Mutating a minibinder against a bacterial radical SAM protein

The target is a bacterial radical SAM protein, or possibly one domain of it. Its binding site comprises an N-terminal helix, the strand that follows, and nearby loops.

Target sequence: MCDLSLKIIDKLNTNNIRCTVLTKGVFPSELGNRNGCSNKNEYGITLVSLNEKFREEFEPNSAKFKDRINSLKYLHKKGFKTWVSMEPYPTPNLIKQDLIEILESVSFVDKIVFGKLNYNIKSSEFKYNKEFYNSLTLTVIKFCKKNGIDCHIKQGTQNQ

Starting binder, 82 residues: GKKNRQLVIRLTSKDADDDDDDVVNEVDIYVDTDDQAEKVLKMVLDLPEEHDGDDGKLEMTLEVDGKVVKSKTKKVKEDDDN

A model of the two together, with the target as the first chain:
Amino acid sequence: MCDLSLKIIDKLNTNNIRCTVLTKGVFPSELGNRNGCSNKNEYGITLVSLNEKFREEFEPNSAKFKDRINSLKYLHKKGFKTWVSMEPYPTPNLIKQDLIEILESVSFVDKIVFGKLNYNIKSSEFKYNKEFYNSLTLTVIKFCKKNGIDCHIKQGTQNQ
Amino acid sequence: GKKNRQLVIRLTSKDADDDDDDVVNEVDIYVDTDDQAEKVLKMVLDLPEEHDGDDGKLEMTLEVDGKVVKSKTKKVKEDDDN
């Protein structure tokens, strides 16, 4: 996580403003030190895959997926509310992967946001796009209910 | 009624292939009044004009009840580490 983002968080917290944070980087362990308003911060990672070749192609300036998860788990152990953004979730013509495996890697979090990939030519060309995301949406809802995770499905992900 | 005022602060890397898809960091805050929203906007926009790191874009949006009502963008100049 870059220094500018950390300065923004610190400036907000020193002014008694709590924040919800999302990163494609790693959280430095110093965020685990609970001081006043920072105790109410919520921390999340973007996680749409566990495949590092996908990350290198589509998220070249991001931290490795395992490192994101580990830094989030540390903050969870320190008592912070944690969350995951699973958006934009890629279609199978971009990558074939098991959503359950991804969900299990972050079953410790308090909230999951799930959303489809929009505005991508290859994603739009996937013939079974509607059925794919409808099926995945049900999977996410079921997993979250089973594990006591708050679930938010982004508008437009599920169709009819 | 009570309005839901959400400030979204996004840091986007200039090295990204697509601007909207390469938000590296996002900070979300909720405020109770328009005056609080303006104070936060000023506080963040006055933060580091000369700062280390990669060149990028700082985007701030104010959403009221889910609708964007204000947007500000600032180029942030950061030193390369390489």

All structures and outcomes here are model predictions, and experiments might show otherwise. Initially, the binder's second strand pairs with the target through backbone hydrogen bonds to Thr20, Leu22 and Lys24, while other binder side chains rest against the target helix. Each round mutates the best design so far and is compared with it.

With D28S and L47Q, the first round leaves the binder's predicted hold about unchanged, and neither is kept. Binder Ser28 retains the backbone bond to target Thr20, which needs no particular side chain. Binder Leu47 lies against target Ile8 and Lys11, whereas glutamine only grazes Lys11, at little apparent cost.

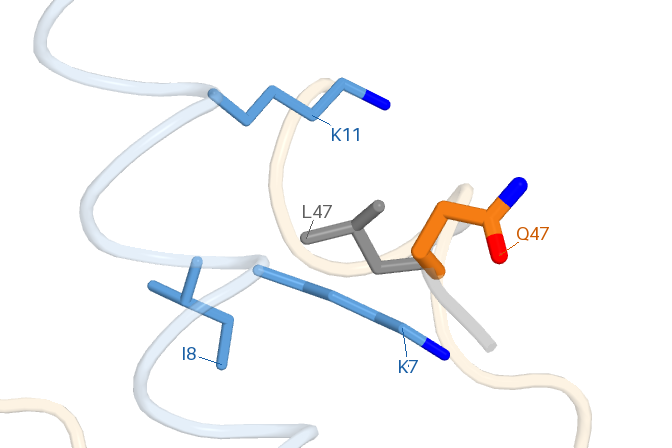
L47Q near target Lys7, Ile8 and Lys11, with the old side chain gray, the new one orange and target residues blue. Here and below, any dashes link polar atoms that lie close in one sampled model; a bond that most other predictions lack is treated as absent in the text.

The second round assesses L11F and M43Q; the binder is predicted to underperform by a wide margin, and both are discarded. Phenylalanine, on the first strand, adds target Cys2 to the existing Leu4 contact. Glutamine, on the binder helix, keeps methionine's contacts with target Lys11 and Asn15 and hydrogen-bonds to the latter. These added contacts do not explain the loss.

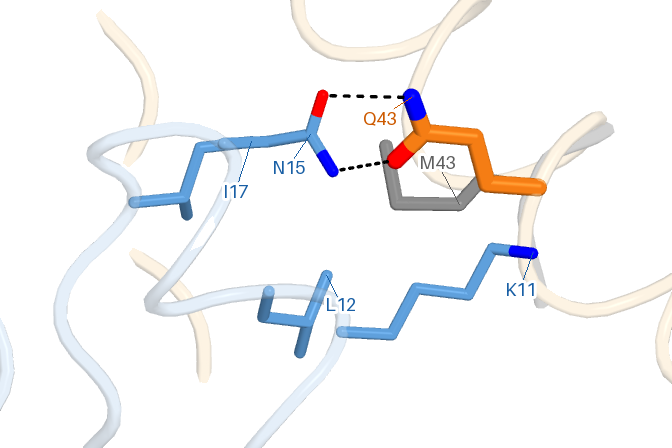
M43Q near target Lys11, Leu12, Asn15 and Ile17.

If the binder takes on N25S, its engagement will likely be impaired, so asparagine stays. From the pairing strand, binder Asn25 hydrogen-bonds to target Ser5 and Thr23. Serine keeps only the Ser5 bond and the pose shifts, suggesting that it is too short to bridge the two hydroxyls.

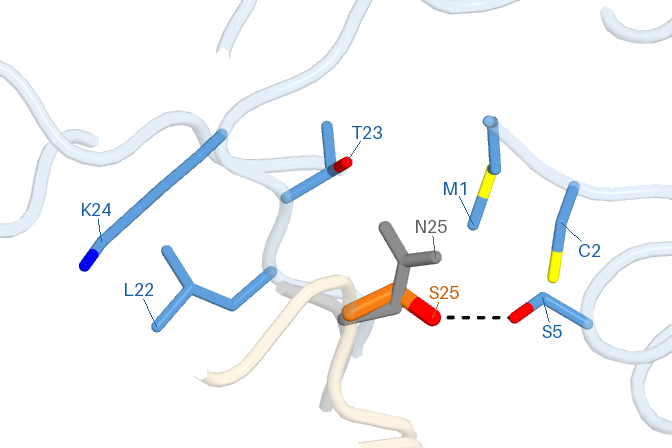
N25S near target Met1, Ser5 and Thr23.

Round four, D21K, probably gives a far worse binder and is dropped. The binder's loop aspartate has no steady target contact, and lysine merely brushes target Asn61. The contacts cannot account for so costly a charge reversal.

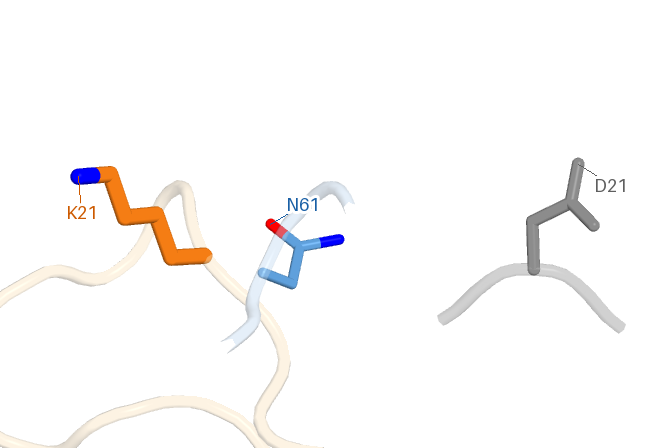
D21K near target Asn61, with the old binder laid onto the new pose.

With L11N and H51E installed, the binder is expected to prove inferior, and neither is retained. Asparagine gives up leucine's packing on target Leu4, scarcely reaching Cys2 and Ser5. Glutamate loses the loop histidine's contacts with target Asp3, Leu4 and Lys7, including a hydrogen bond to Lys7. Uncovering the hydrophobic Leu4 is a plausible shared cause.

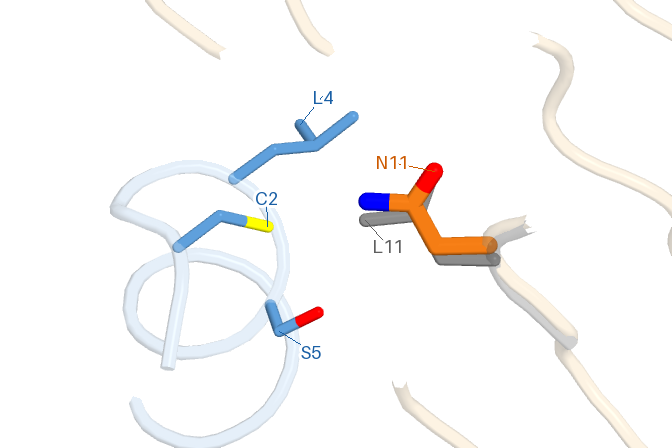
L11N near target Cys2, Leu4 and Ser5.

Following M43W and D54M, predicted affinity increases, and both are carried forward. Tryptophan keeps the contacts with target Lys11 and Asn15 and reaches Ile17, while binder loop position 54 has no steady contact before or after. The broad ring may cover this part of the target better, although the pairing prevents assigning credit.

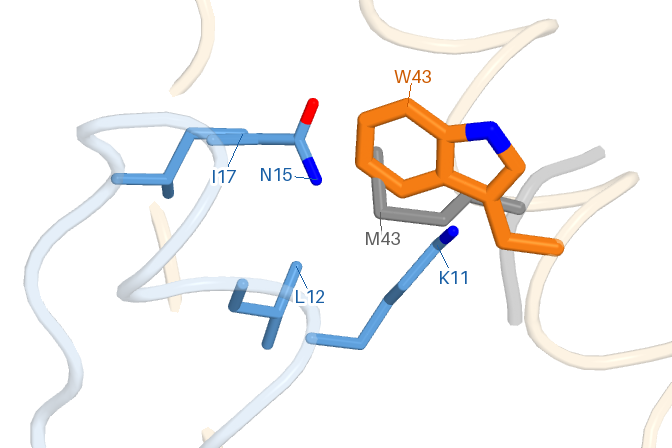
M43W near target Lys11, Leu12, Asn15 and Ile17.

With V24Q, the modelled hold tightens, and the mutation joins the best design so far. The backbone bond to target Lys24 persists, and the longer, polar side chain reaches target Asn61. Binder Leu58 also gains contact with target Leu4, so the benefit may be partly indirect.

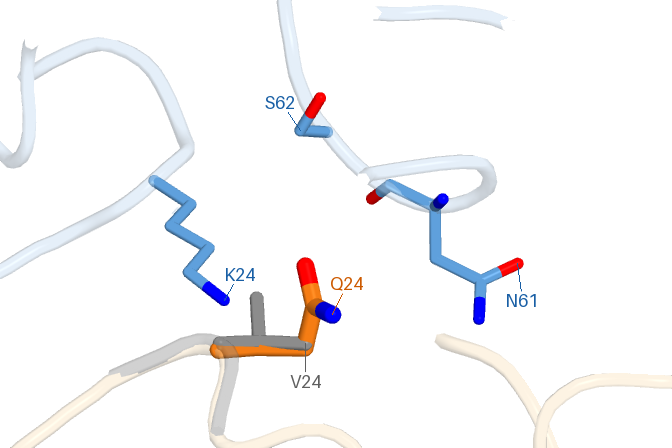
V24Q near target Lys24, Asn61 and Ser62.

Round eight assesses N25D and H51D; the binder is predicted to perform much as before, and neither is adopted. Binder Asp25 keeps the bonds to target Ser5 and Thr23 and adds one to the Cys2 backbone, while binder Asp51 loses histidine's contact with target Leu4. A gain and a loss may cancel.

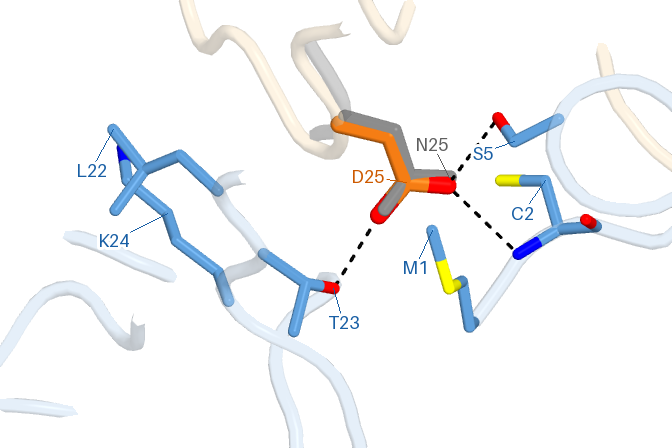
N25D near target Met1, Cys2, Ser5 and Thr23.

If the binder takes on D22L and N25D, engagement will likely be enhanced, and both are carried forward. At the start of the pairing strand, leucine trades a salt bridge with target Lys24 for packing on Glu59 and Pro60, and binder Val23 gains a backbone bond to Lys24. Binder Asp25 again bonds to the target's Cys2 backbone. Nonpolar cover for the proline and a carboxylate near the helix's N-terminal end both make chemical sense, but neither is tested alone.

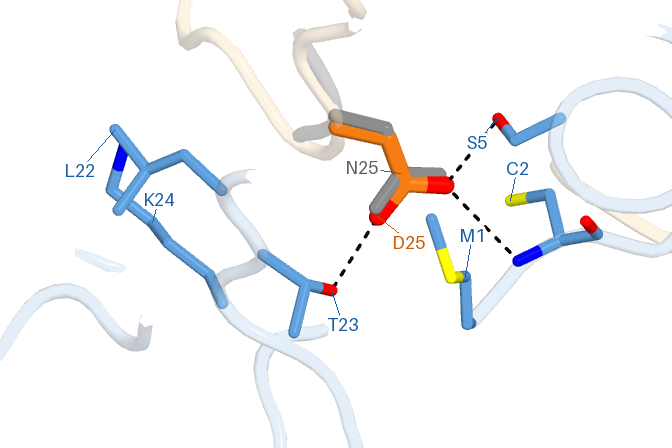
N25D near target Cys2, Ser5, Thr23 and Lys24.

Round ten, S13P with D28S, probably yields a worse binder and is set aside. Binder position 13 has no steady target contact either way, and the backbone bond to target Thr20 survives. Proline, lacking an amide hydrogen, may disturb the binder's first strand.

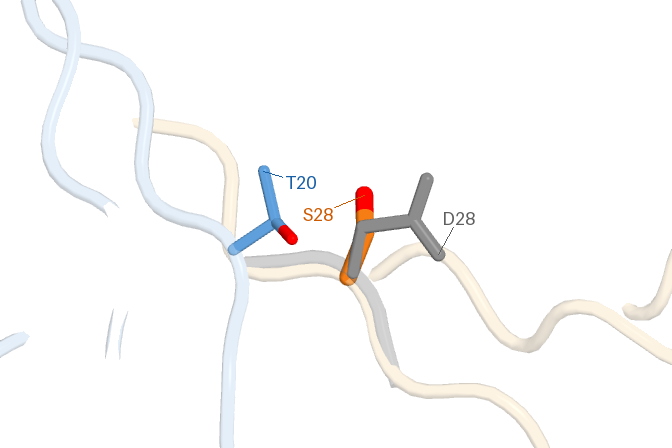
D28S near target Thr20.

With D20N installed, the binder is expected to be equivalent, so aspartate remains. Neither side chain makes steady contact with the target from this loop, and the charge here seems dispensable.

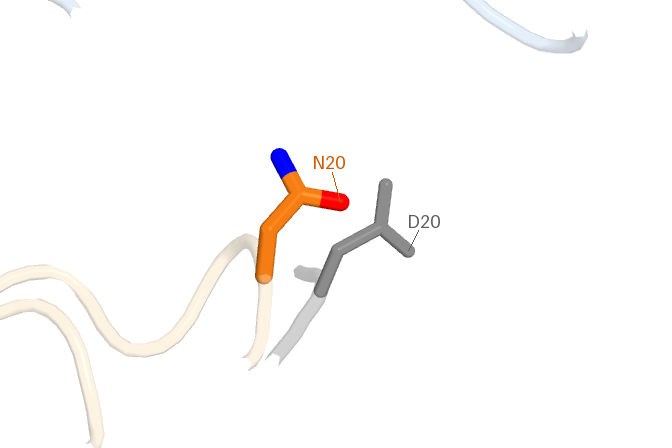
D20N, with no target residue close enough to be drawn.

Following Q36V, predicted affinity falls sharply, and the mutation is rejected. Both side chains touch target Ile17, but the pose shifts: binder Leu22 leaves target Glu59 and Pro60, and binder Val23 loses its bond to target Lys24. Short, branched valine may sit poorly in the binder helix and alter how it meets the target.

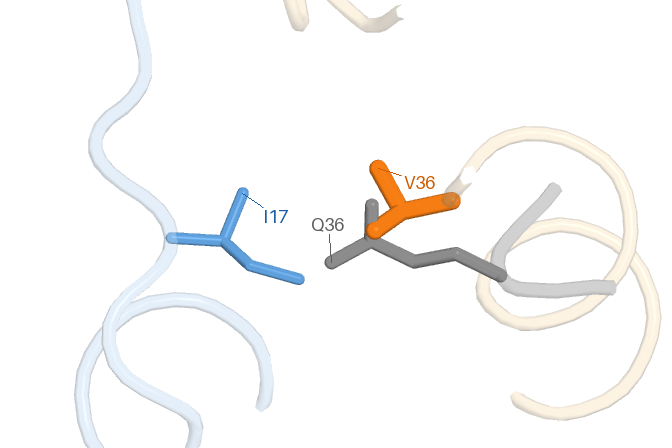
Q36V near target Ile17.

With D28S and P48A, the predicted hold is essentially unchanged, and neither is kept. The backbone bond to target Thr20 again persists, and alanine just grazes target Leu4 from a loop where proline had no steady contact. This further tolerance of serine points to S13P as the likelier problem in round ten.

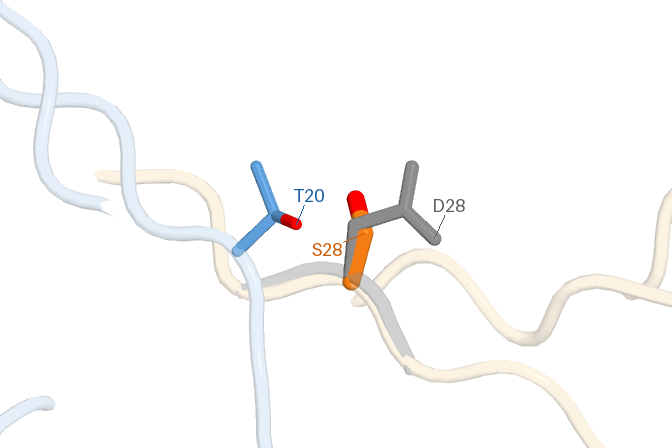
D28S beside target Thr20.

Round fourteen assesses I29L and V64E; predicted performance matches the best design so far, which stands. Leucine keeps isoleucine's packing on target Leu12 and Ile17 but loses Cys19, so this hydrophobic patch appears to accept either shape. Position 64, on the binder's third strand, has no steady target contact in either form.

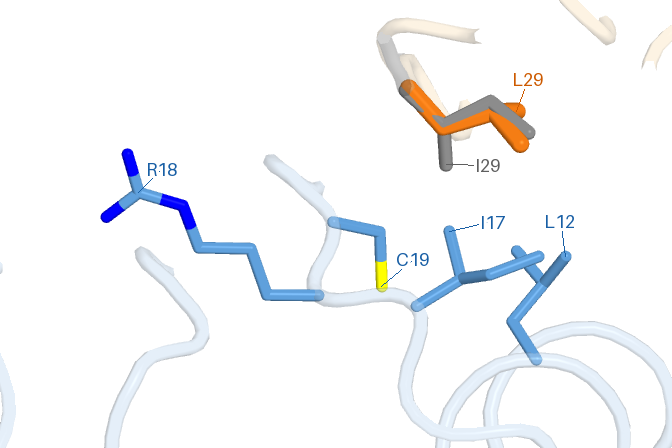
I29L near target Leu12, Ile17, Arg18 and Cys19.

If the binder takes on P48A alone, engagement will likely be preserved, and proline stays. Alanine's faint new contact with target Leu4 apparently adds little.

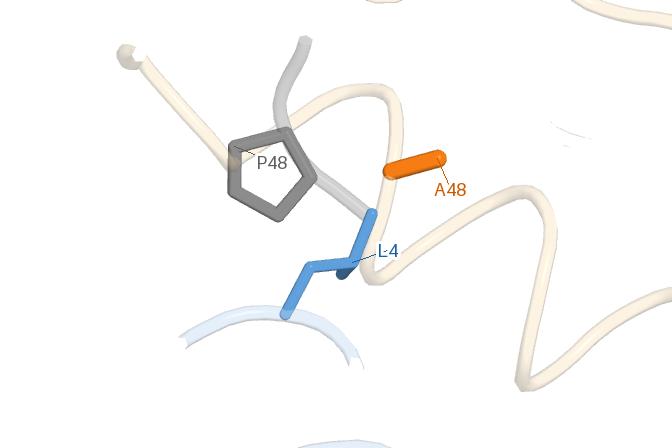
P48A near target Leu4, with the old binder laid onto the new pose.

Round sixteen, D28L with W43M, probably gives a worse binder, and neither is retained. Leucine adds side-chain packing to the backbone bond with target Thr20. Methionine touches target Lys11, Asn15 and Ile17, where tryptophan in this design touches only Lys11. The contacts do not explain the decline, which agrees with round six in suggesting, without proving, a preference for tryptophan.

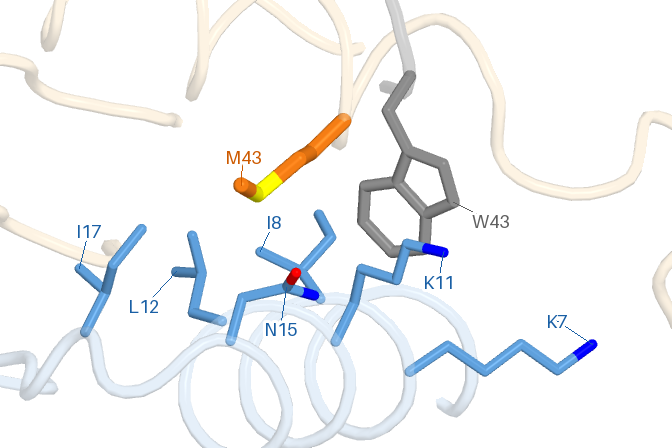
W43M near target Lys11, Leu12, Asn15 and Ile17.

With D25Y installed, the binder is expected to prove inferior, and aspartate is kept. Tyrosine packs against target Met1, Cys2, Ser5 and Thr23 and bonds to the Val26 backbone, but forfeits aspartate's hydrogen bonds to Cys2, Ser5 and Thr23. Taken with N25S, this suggests that bridging the polar groups matters more than bulk.

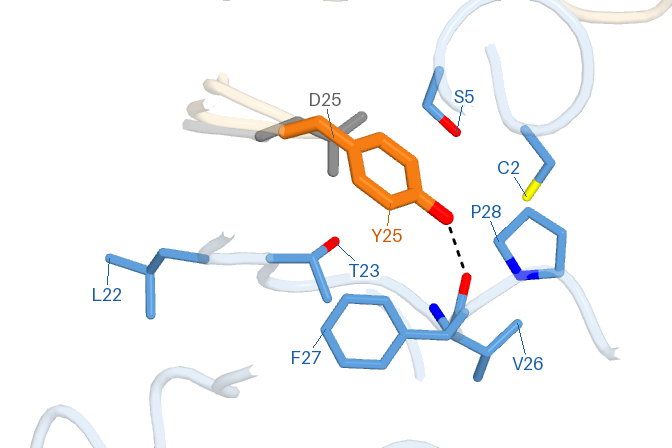
D25Y near target Cys2, Ser5, Thr23 and Val26.

The best design overall comes from round nine and carries D22L, V24Q, N25D, M43W and D54M. It is predicted to bind far better than the start, with a confidently modelled interface.

Final sequence: GKKNRQLVIRLTSKDADDDDDLVQDEVDIYVDTDDQAEKVLKWVLDLPEEHDGMDGKLEMTLEVDGKVVKSKTKKVKEDDDN

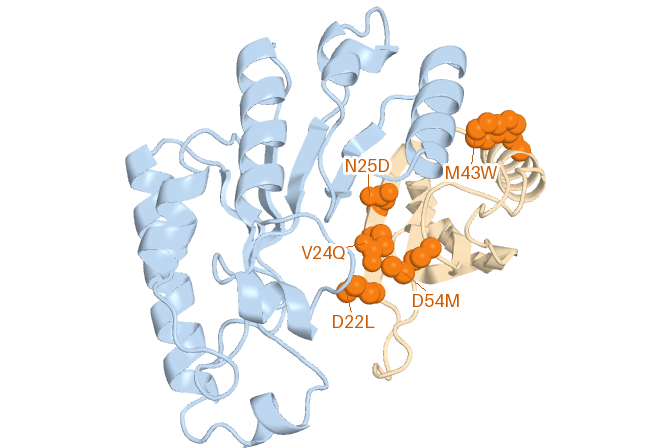
The final complex, with the target pale blue, the binder pale orange and side chains that differ from the start as orange spheres.

For this target, the predictions favor a binder strand paired with target Thr20, Leu22 and Lys24. Along that strand, they favor aspartate or asparagine at binder position 25, bridging target Ser5 and Thr23, and glutamine at 24. Leucine at 22, against target Pro60, and tryptophan at 43, against target Lys11, are also favored, though each arrived with a partner. Nonpolar side chains at binder positions 9, 11, 27, 29, 40, 47 and 58 cover the target helix and the adjoining Ile17 and Cys19, with some latitude at 29 and 47.

The predictions argue against serine or tyrosine at binder position 25, lysine at 21 and valine at 36. Less certainly, they discourage proline at 13 and the paired changes that replace binder Leu11. Added contacts alone are a poor guide, since several designs gain them while their predicted binding weakens.